Q: What is the target?

A: A ChrR-like cupin domain-containing protein, paired here with a 73-residue minibinder. The structures and outcomes are all model predictions, untested by experiment.

Q: Here is the target sequence: MPEAPTTEPWAGTPPVPHALRPDAKPEAYMAKIAEGDEKLWVPIVEDVYSKPVWISPSLNMWADVLMAKKPCIVNRHYHPKPIWAYTISGKWAYLEHDWTATAGDFIFETPGESHTLVSYEHPDPMKVFFVVSGPLMWLDEEGNSVGHYDVFDYMRDAREHYEKVGLGADYVDTLIR

And the starting binder: GRSPFWFIAASNPELREEFLEALRELSDAQNARSSRRGDRIVDPRSKSRSSSRASRELKEKLWQLQQRYMREQ

Predicted complex (target, then binder):
């Protein structure tokens, strides 16, 4: 009979095989998602960047850290599926709501609500961890849908950036789940 | 496709300054109201008197500045 471990109760047992589901994408781990090599940050516009963390084409979803270095607005849009947001730093809001978010604040964004994001002046840049359901549906001033942005647009933009900065477009593939 | 509506601080210098001023004023108005208690869910649809007249006016001004920017592009 094998003896039980005395200092590490887990060490005396065989590991559960992870390979029981070999067709599933493997676990992913990313340390310190709000930091990292400058090249990892995909520019959206001047002073606004997205750092991809996790990308799912089949779900039309992605996770990123959105950073705004200066006050800005992201145009009015809605999502037909939910968004989750956790604020790492900075100060921001949706004009459509009365709350303001700072570090430590969590928002569940219900599908279909119109959102106009504003980033405020703050000693630290705005950094928000988002889990995004695509598409974003862009809205004009009358509230008509005038375009969209989804995970395939996101992947294209990320691949183009990573090729330009020398990481290679296939870095995006390492984030796909 | 092109994403026509990512807008970050107007490139027109005069419009940009109006925009930044309005953002600062709105930020200050939100700070004056900020007294937040963590650990509970806040349902925005259940609020009763959360918005001030000043904040609503500043949000309208920002909306109008954004529309003006979009028309001038």
């Amino acid at each position: 009979m094998p003896e039980a471990p005395t200092t590490e109760p887990w060490a005396g047992t065989p590991p559960v095989p992870h390979a029981l589901r070999p067709d599933a994408k493997p676990e992913a781990y990313m340390a310190k998602i709000a930091e990292g090599d400058e090249k990892l940050w995909v520019p959206i516009v001047e002073d606004v960047y997205s750092k991809p963390v996790w990308i799912s084409p089949s779900l039309n979803m992605w996770a990123d850290v959105l950073m705004a270095k200066k006050p800005c607005i992201v145009n009015r849009h809605y999502h037909p599926k939910p968004i989750w947001a956790y604020t790492i730093s900075g100060k921001w809001a949706y004009l459509e709501h009365d709350w303001t978010a700072t570090a430590g604040d969590f928002i569940f964004e219900t599908p279909g609500e119109s959102h106009t994001l504003v980033s405020y002046e703050h000693p630290d840049p705005m950094k928000v961890f988002f889990v995004v359901s695509g598409p974003l549906m862009w809205l004009d001033e009358e509230g008509n849908s005038v375009g969209h942005y989804d995970v395939f647009d996101y992947m294209r933009d990320a691949r183009e950036h990573y090729e330009k900065v020398g990481l290679g477009a296939d870095y995006v593939d390492t984030l796909i789940r | 496709g092109r994403s026509p509506f990512w807008f970050i601080a107007a490139s027109n210098p005069e419009l940009r300054e109006e925009f930044l001023e309005a953002l600062r004023e709105l930020s200050d108005a939100q700070n004056a109201r900020s007294s937040r208690r963590g650990d509970r869910i806040v349902d925005p649809r259940s609020k009763s008197r959360s918005s001030s007249r000043a904040s609503r006016e500043l949000k309208e001004k920002l909306w109008q500045l954004q529309q003006r920017y979009m028309r001038e592009q």

What is the site like?

A: It is mostly strands and loops, with a little helix, mixing hydrophobic, polar and charged residues. Each variant is compared with the parent, the best design so far. Mutations are always in the binder.

Q: Would W to F at position 6, with R to L at 33, strengthen, weaken or preserve binding?

A: Preserve it, by this estimate. Neither the start nor this variant is placed reliably on the target, so there are no contacts to interpret. The start remains the parent.

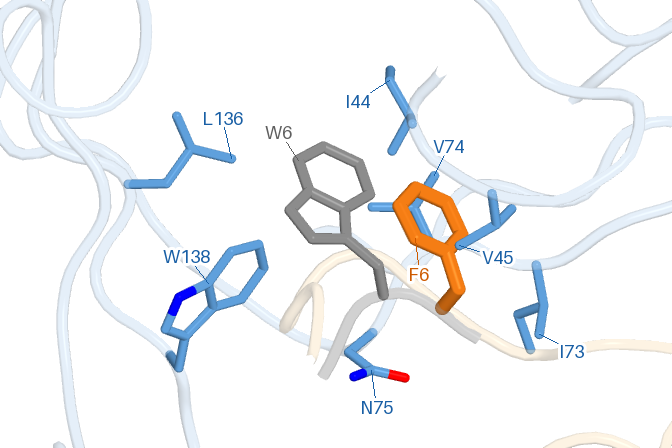
W to F at position 6 near target V74, N75 and W138, with the old side chain gray, the new one orange and target residues blue. The close-ups each come from a single predicted structure, whose polar contacts are dashed; a bond that most other predictions lack is treated as absent in the text.

Q: How do S to G at position 3, W to Q at 6 and R to Y at 16 change binding?

A: They boost predicted binding, and this becomes the parent. A defined pose appears: loop residue Q6 makes a backbone-to-backbone hydrogen bond with target N75, and Y16, in the first helix, hydrogen-bonds to the backbone of target P71. G3 has no lasting contact. No single mutation can be credited.

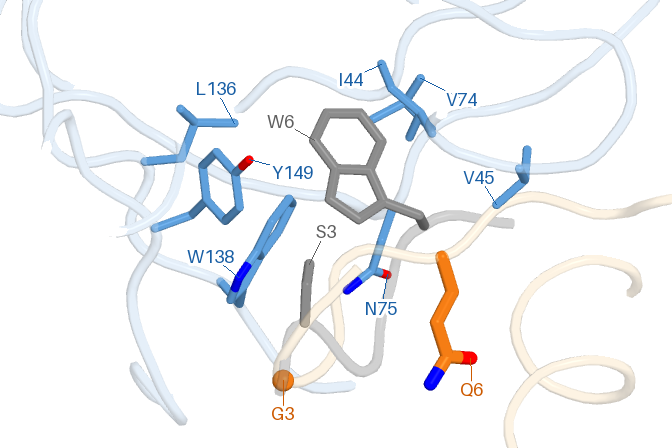
W to Q at position 6 and S to G at 3, with target V74, N75 and W138.

Q: Which way would L to Q at position 23, R to M at 36 and K to S at 59 move binding?

A: Sharply downward, in the prediction, with no dependable pose left. In the parent, L23 lies against target P71, V118 and Y120, and R36 pairs with target D105. K59, in the second helix, bonds to the target backbone at L95 and H97 and pairs with D98. Losing hydrophobic contact and salt bridges together is probably too much.

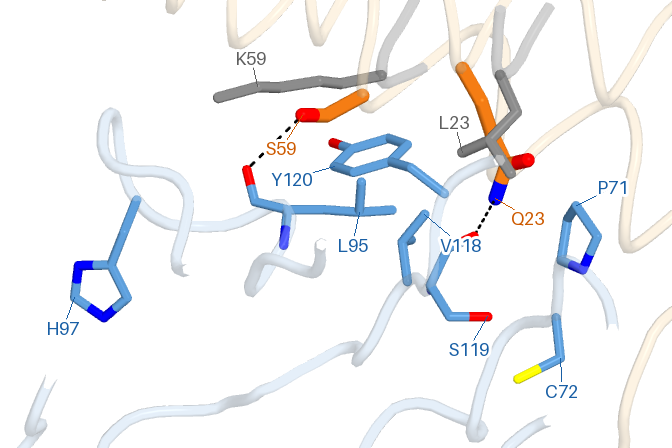
L to Q at position 23 and K to S at 59, with target P71, L95, H97 and Y120.

Q: How do R to E at position 2, L to Y at 20 and W to D at 63 alter recognition?

A: Predicted recognition worsens greatly, and the pose becomes uncertain. R2 has no steady partner, but L20 rests on target P71 and W63 on target R76 and E141. Tyrosine may crowd the proline, and aspartate may repel E141.

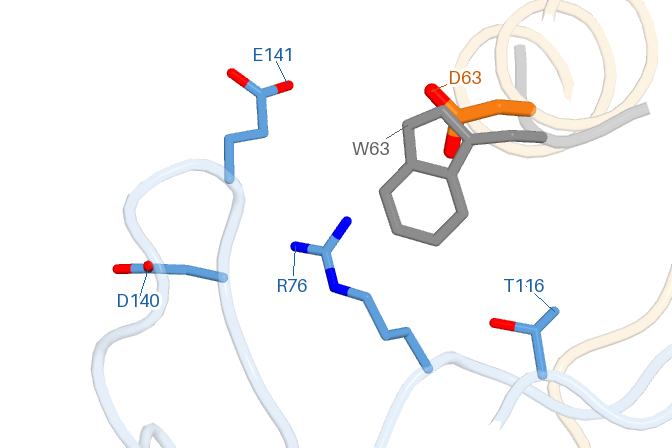
W to D at position 63, with target R76, T116 and E141.

Q: Is the variant with only W to L at position 63 a better binder than the parent?

A: No, they are predicted to be on par, and the parent stays. Leucine trades contact with target R76 and E141 for target L95, which seems an even exchange in this parent.

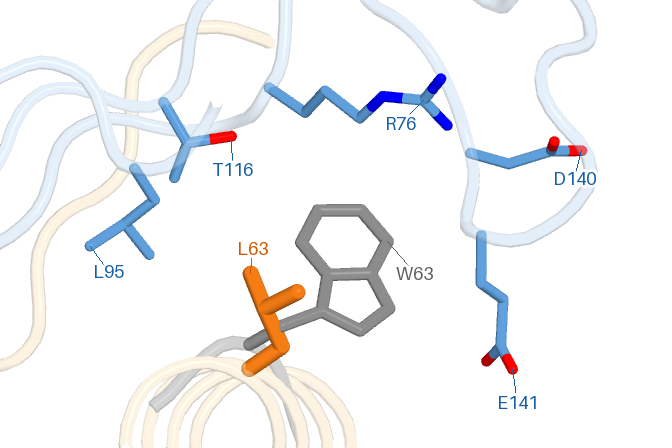
W to L at position 63, with target R76, L95 and E141.

Q: Imagine P to K at position 4, Q to E at 30, P to S at 44 and Q to D at 67. How would affinity compare?

A: Higher predicted affinity, making this the parent. D67, in the second helix, forms a salt bridge with target R76, though it sits near the like-charged E141. K4, E30 and S44 touch the target more lightly than their predecessors. The unchanged W63 now meets target L95 and T116, hydrogen-bonding to the latter. These new contacts plausibly outweigh the losses.

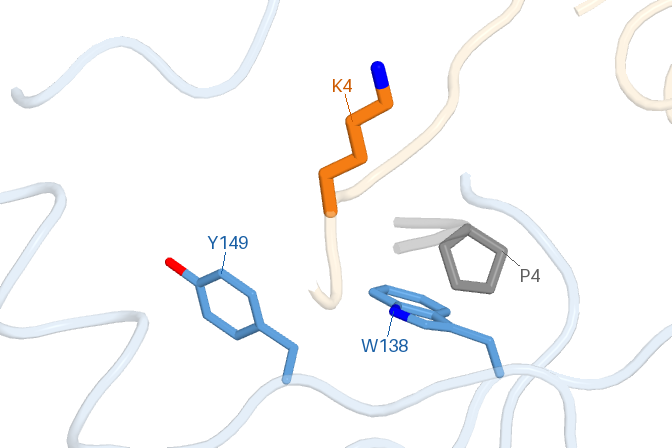
P to K at position 4, with target W138 and Y149 and the earlier binder superimposed on the variant's pose.

Q: What is your estimate for Y to F at position 16, L to K at 20 and Q to R at 66?

A: Much weaker binding, by this estimate, and no trustworthy placement. Phenylalanine lacks the hydroxyl that bonds to target P71. Positive charges also replace L20, beside that proline, and Q66, against target I73 and N75. Any of these could be responsible.

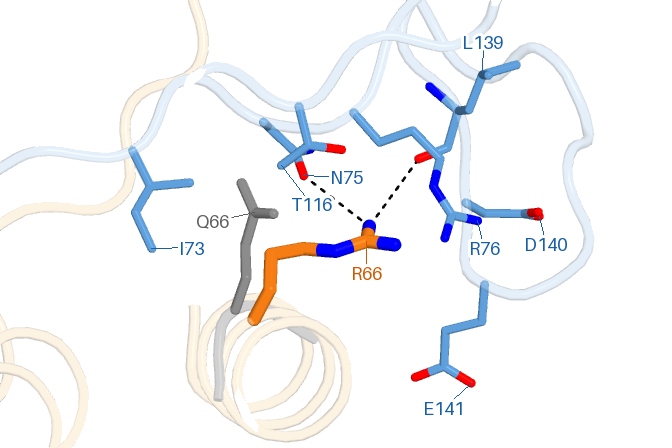
Q to R at position 66, with target I73, N75 and R76.

Q: What does W to L at position 63 do in the current parent?

A: It erodes predicted binding. Here tryptophan touches target L95, E96 and T116, with a hydrogen bond to T116, while leucine keeps only L95. Binder Y16 also loses its bond to target P71. The first few binder residues gain bonds to target D153 and R156, apparently without compensating.

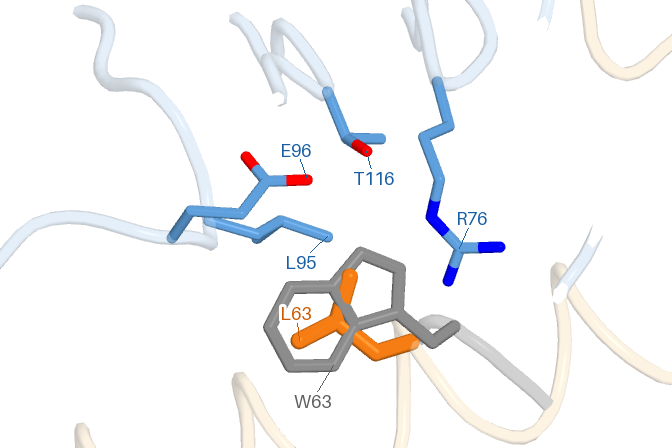
W to L at position 63, with target L95, E96 and T116.

Q: In what direction would A to E at position 9, L to V at 26 and N to Q at 31 move binding?

A: Downward, as modelled. E9 gains contact with target V45, and V26 still meets target Y120, but Q31 lacks the hydrogen bond N31 makes to target K91. Binder S51 also loses its bond to target D98. Those losses may matter, as may placing glutamate near target E46.

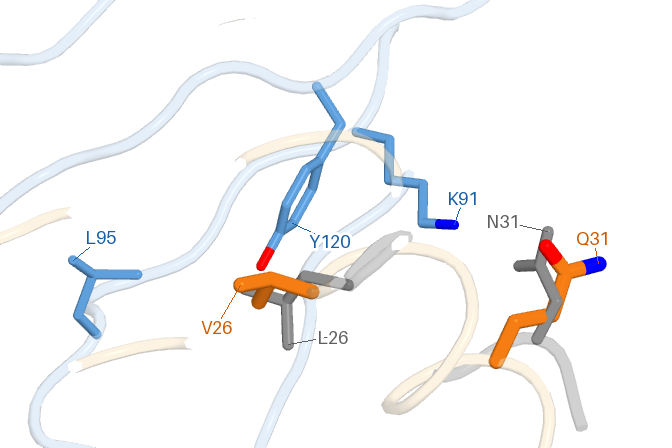
L to V at position 26 and N to Q at 31, with target K91 and Y120.

Q: How is recognition altered by I to F at position 8, R to A at 49 and Q to N at 66?

A: Predicted recognition improves, and the mutations are carried forward. F8 keeps the contact with target I73 and adds backbone pairing with it, as neighbouring strands do. The shorter N66 hydrogen-bonds to target N75, and binder G3 bonds to target D153 and R156. Together these seem to offset A49 giving up arginine's bond to the backbone of target D98.

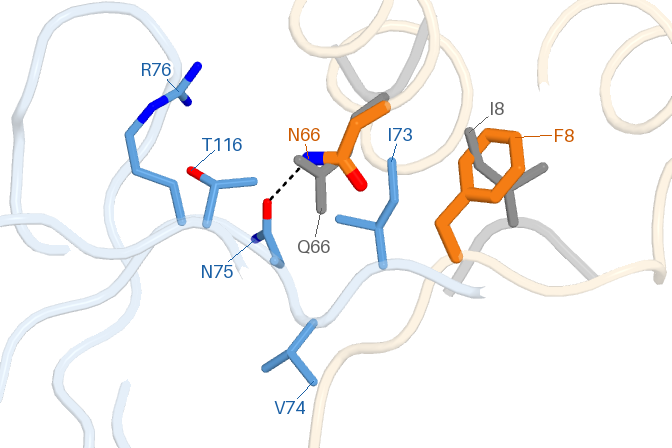
Q to N at position 66 and I to F at 8, with target I73, V74 and N75.

Q: Does W to L at position 63 make a better binder than this parent?

A: No, it is predicted to be far poorer. Leucine reaches target L95 and T116 but loses E96 and the hydrogen bond. Farther off, binder R24 and S27 lose their links to target E121 and K91. The same mutation is neutral earlier, which suggests tryptophan matters once it is seated against T116.

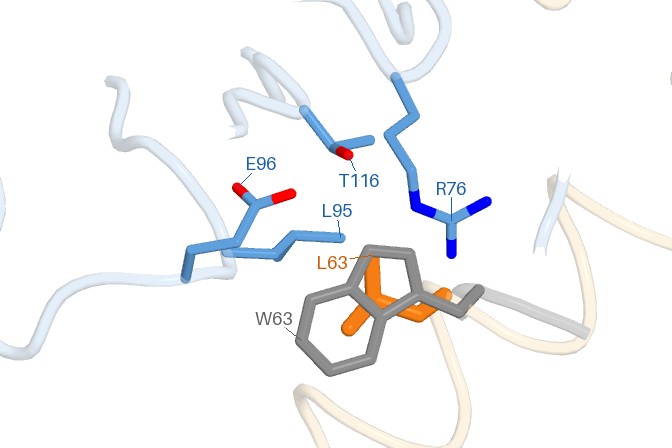
W to L at position 63, with target R76, L95, E96 and T116.

Q: Suppose a variant has G to E at position 3, F to L at 8, L to A at 26 and L to I at 62. How would its affinity compare?

A: Far lower predicted affinity. E3 loses glycine's backbone bonds to target D153 and R156, L8 loses backbone pairing with target I73, and A26 only grazes target Y120. I62 still meets target L95. Binder K4 and Q6 also lose contacts with target W138, so the N-terminal loop appears to loosen.

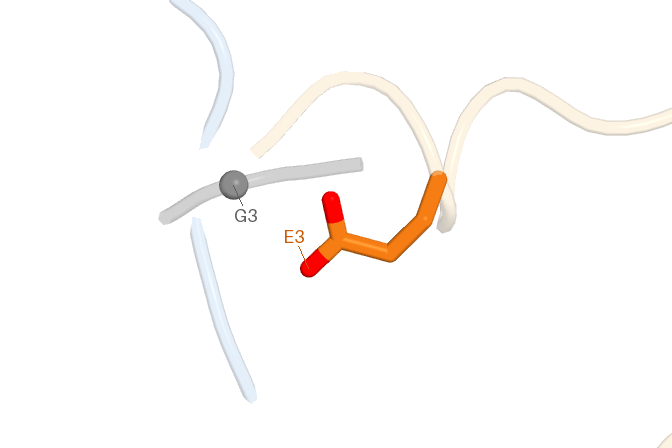
G to E at position 3, with the earlier binder superimposed on the variant's pose and no target residue near enough to draw.

Q: Would F to V at position 7 strengthen, weaken or preserve binding?

A: Strengthen it, by this estimate, so valine enters the parent. Phenylalanine touches target I44, V45, V48, C72 and V74, and valine only V45 and C72. The contacts alone don't explain the gain. Valine's preference for extended backbones may suit a segment paired with a target strand.

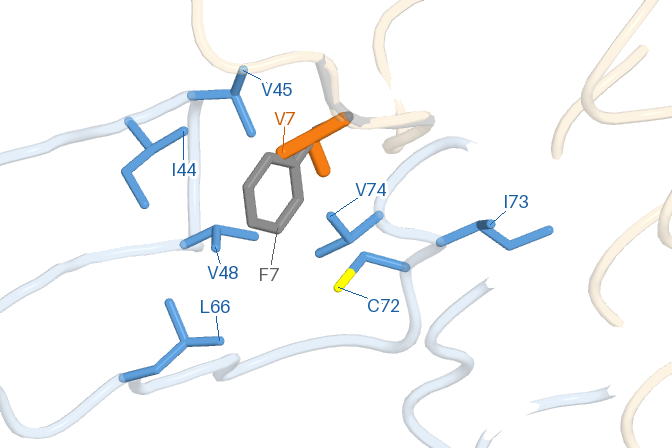
F to V at position 7, with target I44, V45, V48, C72 and V74.

Q: Briefly, what do V to A at position 7, F to Y at 19 and D to R at 67 do to binding?

A: They severely erode predicted binding, leaving the pose unresolved. Alanine offers less surface to target V45 and C72. Tyrosine brings a hydroxyl to the hydrophobic patch of target P71, C72, I73 and V118. Arginine replaces the partner of target R76 with a like charge. Their separate costs are unknown.

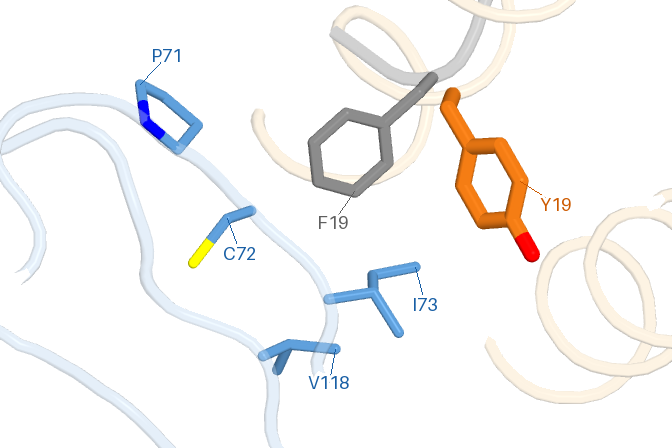
F to Y at position 19, with target P71, C72, I73 and V118.

Q: Where would A to R at position 9 and D to S at 67 take binding?

A: Steeply downward, in the prediction. R9 gains contact with target V45 and S67 hydrogen-bonds to target E141, but the salt bridge to R76 disappears, and binder F19 loses target V118. That bridge may be worth more than relieving repulsion from E141, though arginine at 9 could also be at fault.

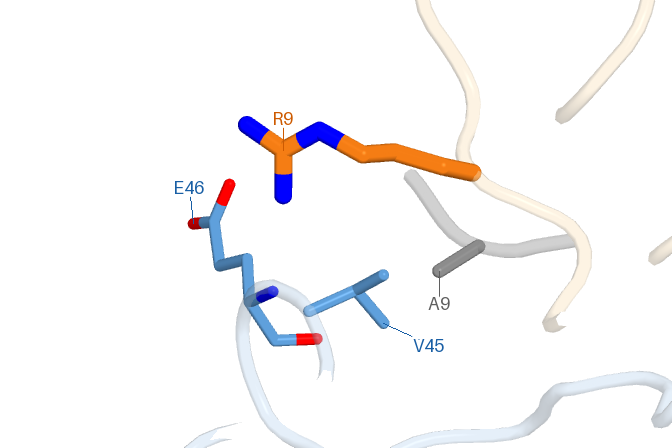
A to R at position 9, with target V45 and E46.

Q: How do F to N at position 5, K to R at 59 and R to Y at 71 affect recognition?

A: Predicted recognition worsens. F5 nestles among target I44, V74, L136, W138 and Y149, whereas asparagine finds no stable partner. R59 keeps the salt bridge to target D98 but loses the backbone bonds to L95 and H97. Y71 gives up the salt bridge to target E141. Each loss could contribute.

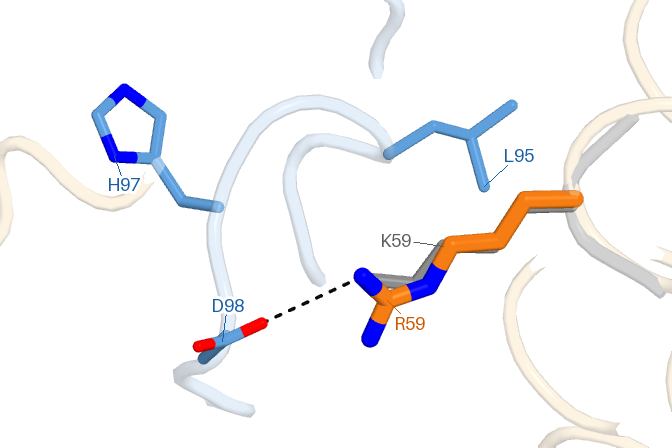
K to R at position 59, with target L95, H97 and D98.

Q: Is the variant with A to S at position 9 and S to D at 27 the better binder?

A: Yes, it is predicted to be better, and it becomes the parent. D27, in the first helix, turns a hydrogen bond with target K91 into a salt bridge while staying against Y120. S9 meets target V45 more closely than alanine does. The charge pair is a plausible cause, but it is not isolated.

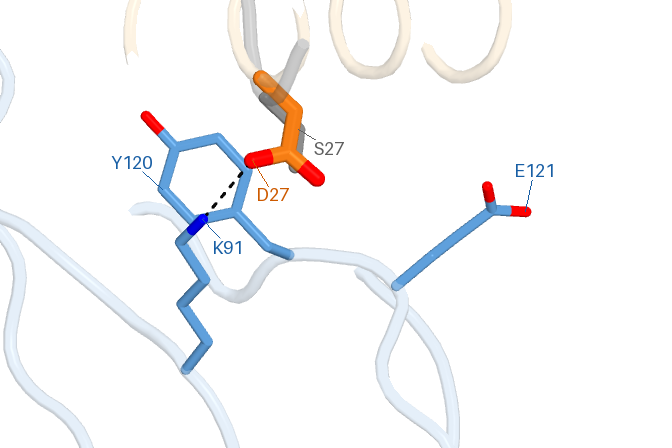
S to D at position 27, with target K91, Y120 and E121.

Q: Which design is best overall?

A: That last variant, which has a confidently modelled interface and is predicted to bind far better than the start.

Its sequence is: GRGKFQVFSASNPELYEEFLEALRELDDAENARSSRRGDRIVDSRSKSASSSRASRELKEKLWQLNDRYMREQ

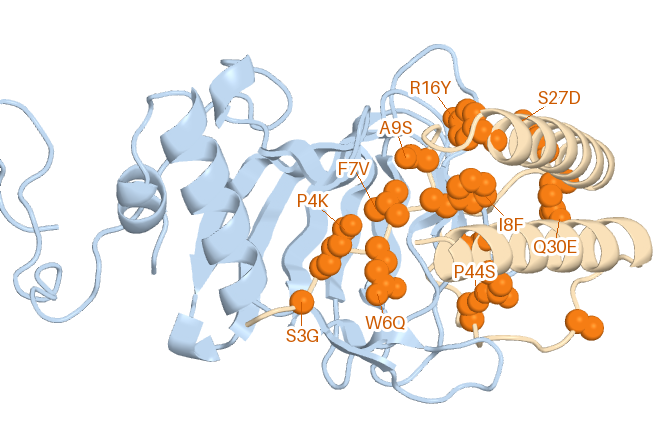
The whole final complex, with the target pale blue, the binder pale orange and side chains that differ from the start as orange spheres.

Q: What does this target want from a binder?

A: The predictions favor an N-terminal loop whose backbone pairs with target I73 and N75 through F8 and Q6. Around these, they favor glycine at 3, an aromatic at 5 beside target W138, compact valine at 7 and a small residue at 9.

In the first helix, they favor Y16 bonding to target P71, hydrophobic residues at 19, 20, 23 and 26 across the target's P71 and Y120 surface, and R24 and D27 opposite target E121 and K91. In the second, they favor K59 reaching the target backbone, W63 against target T116, N66 bonding to target N75, and D67 and R71 pairing with target R76 and E141.

They disfavor shrinking W63 once it is seated. On the weaker evidence of combined mutations, they also disfavor polar replacements at the hydrophobic positions, long charged side chains at 3 or 9, and losing the acid at 67.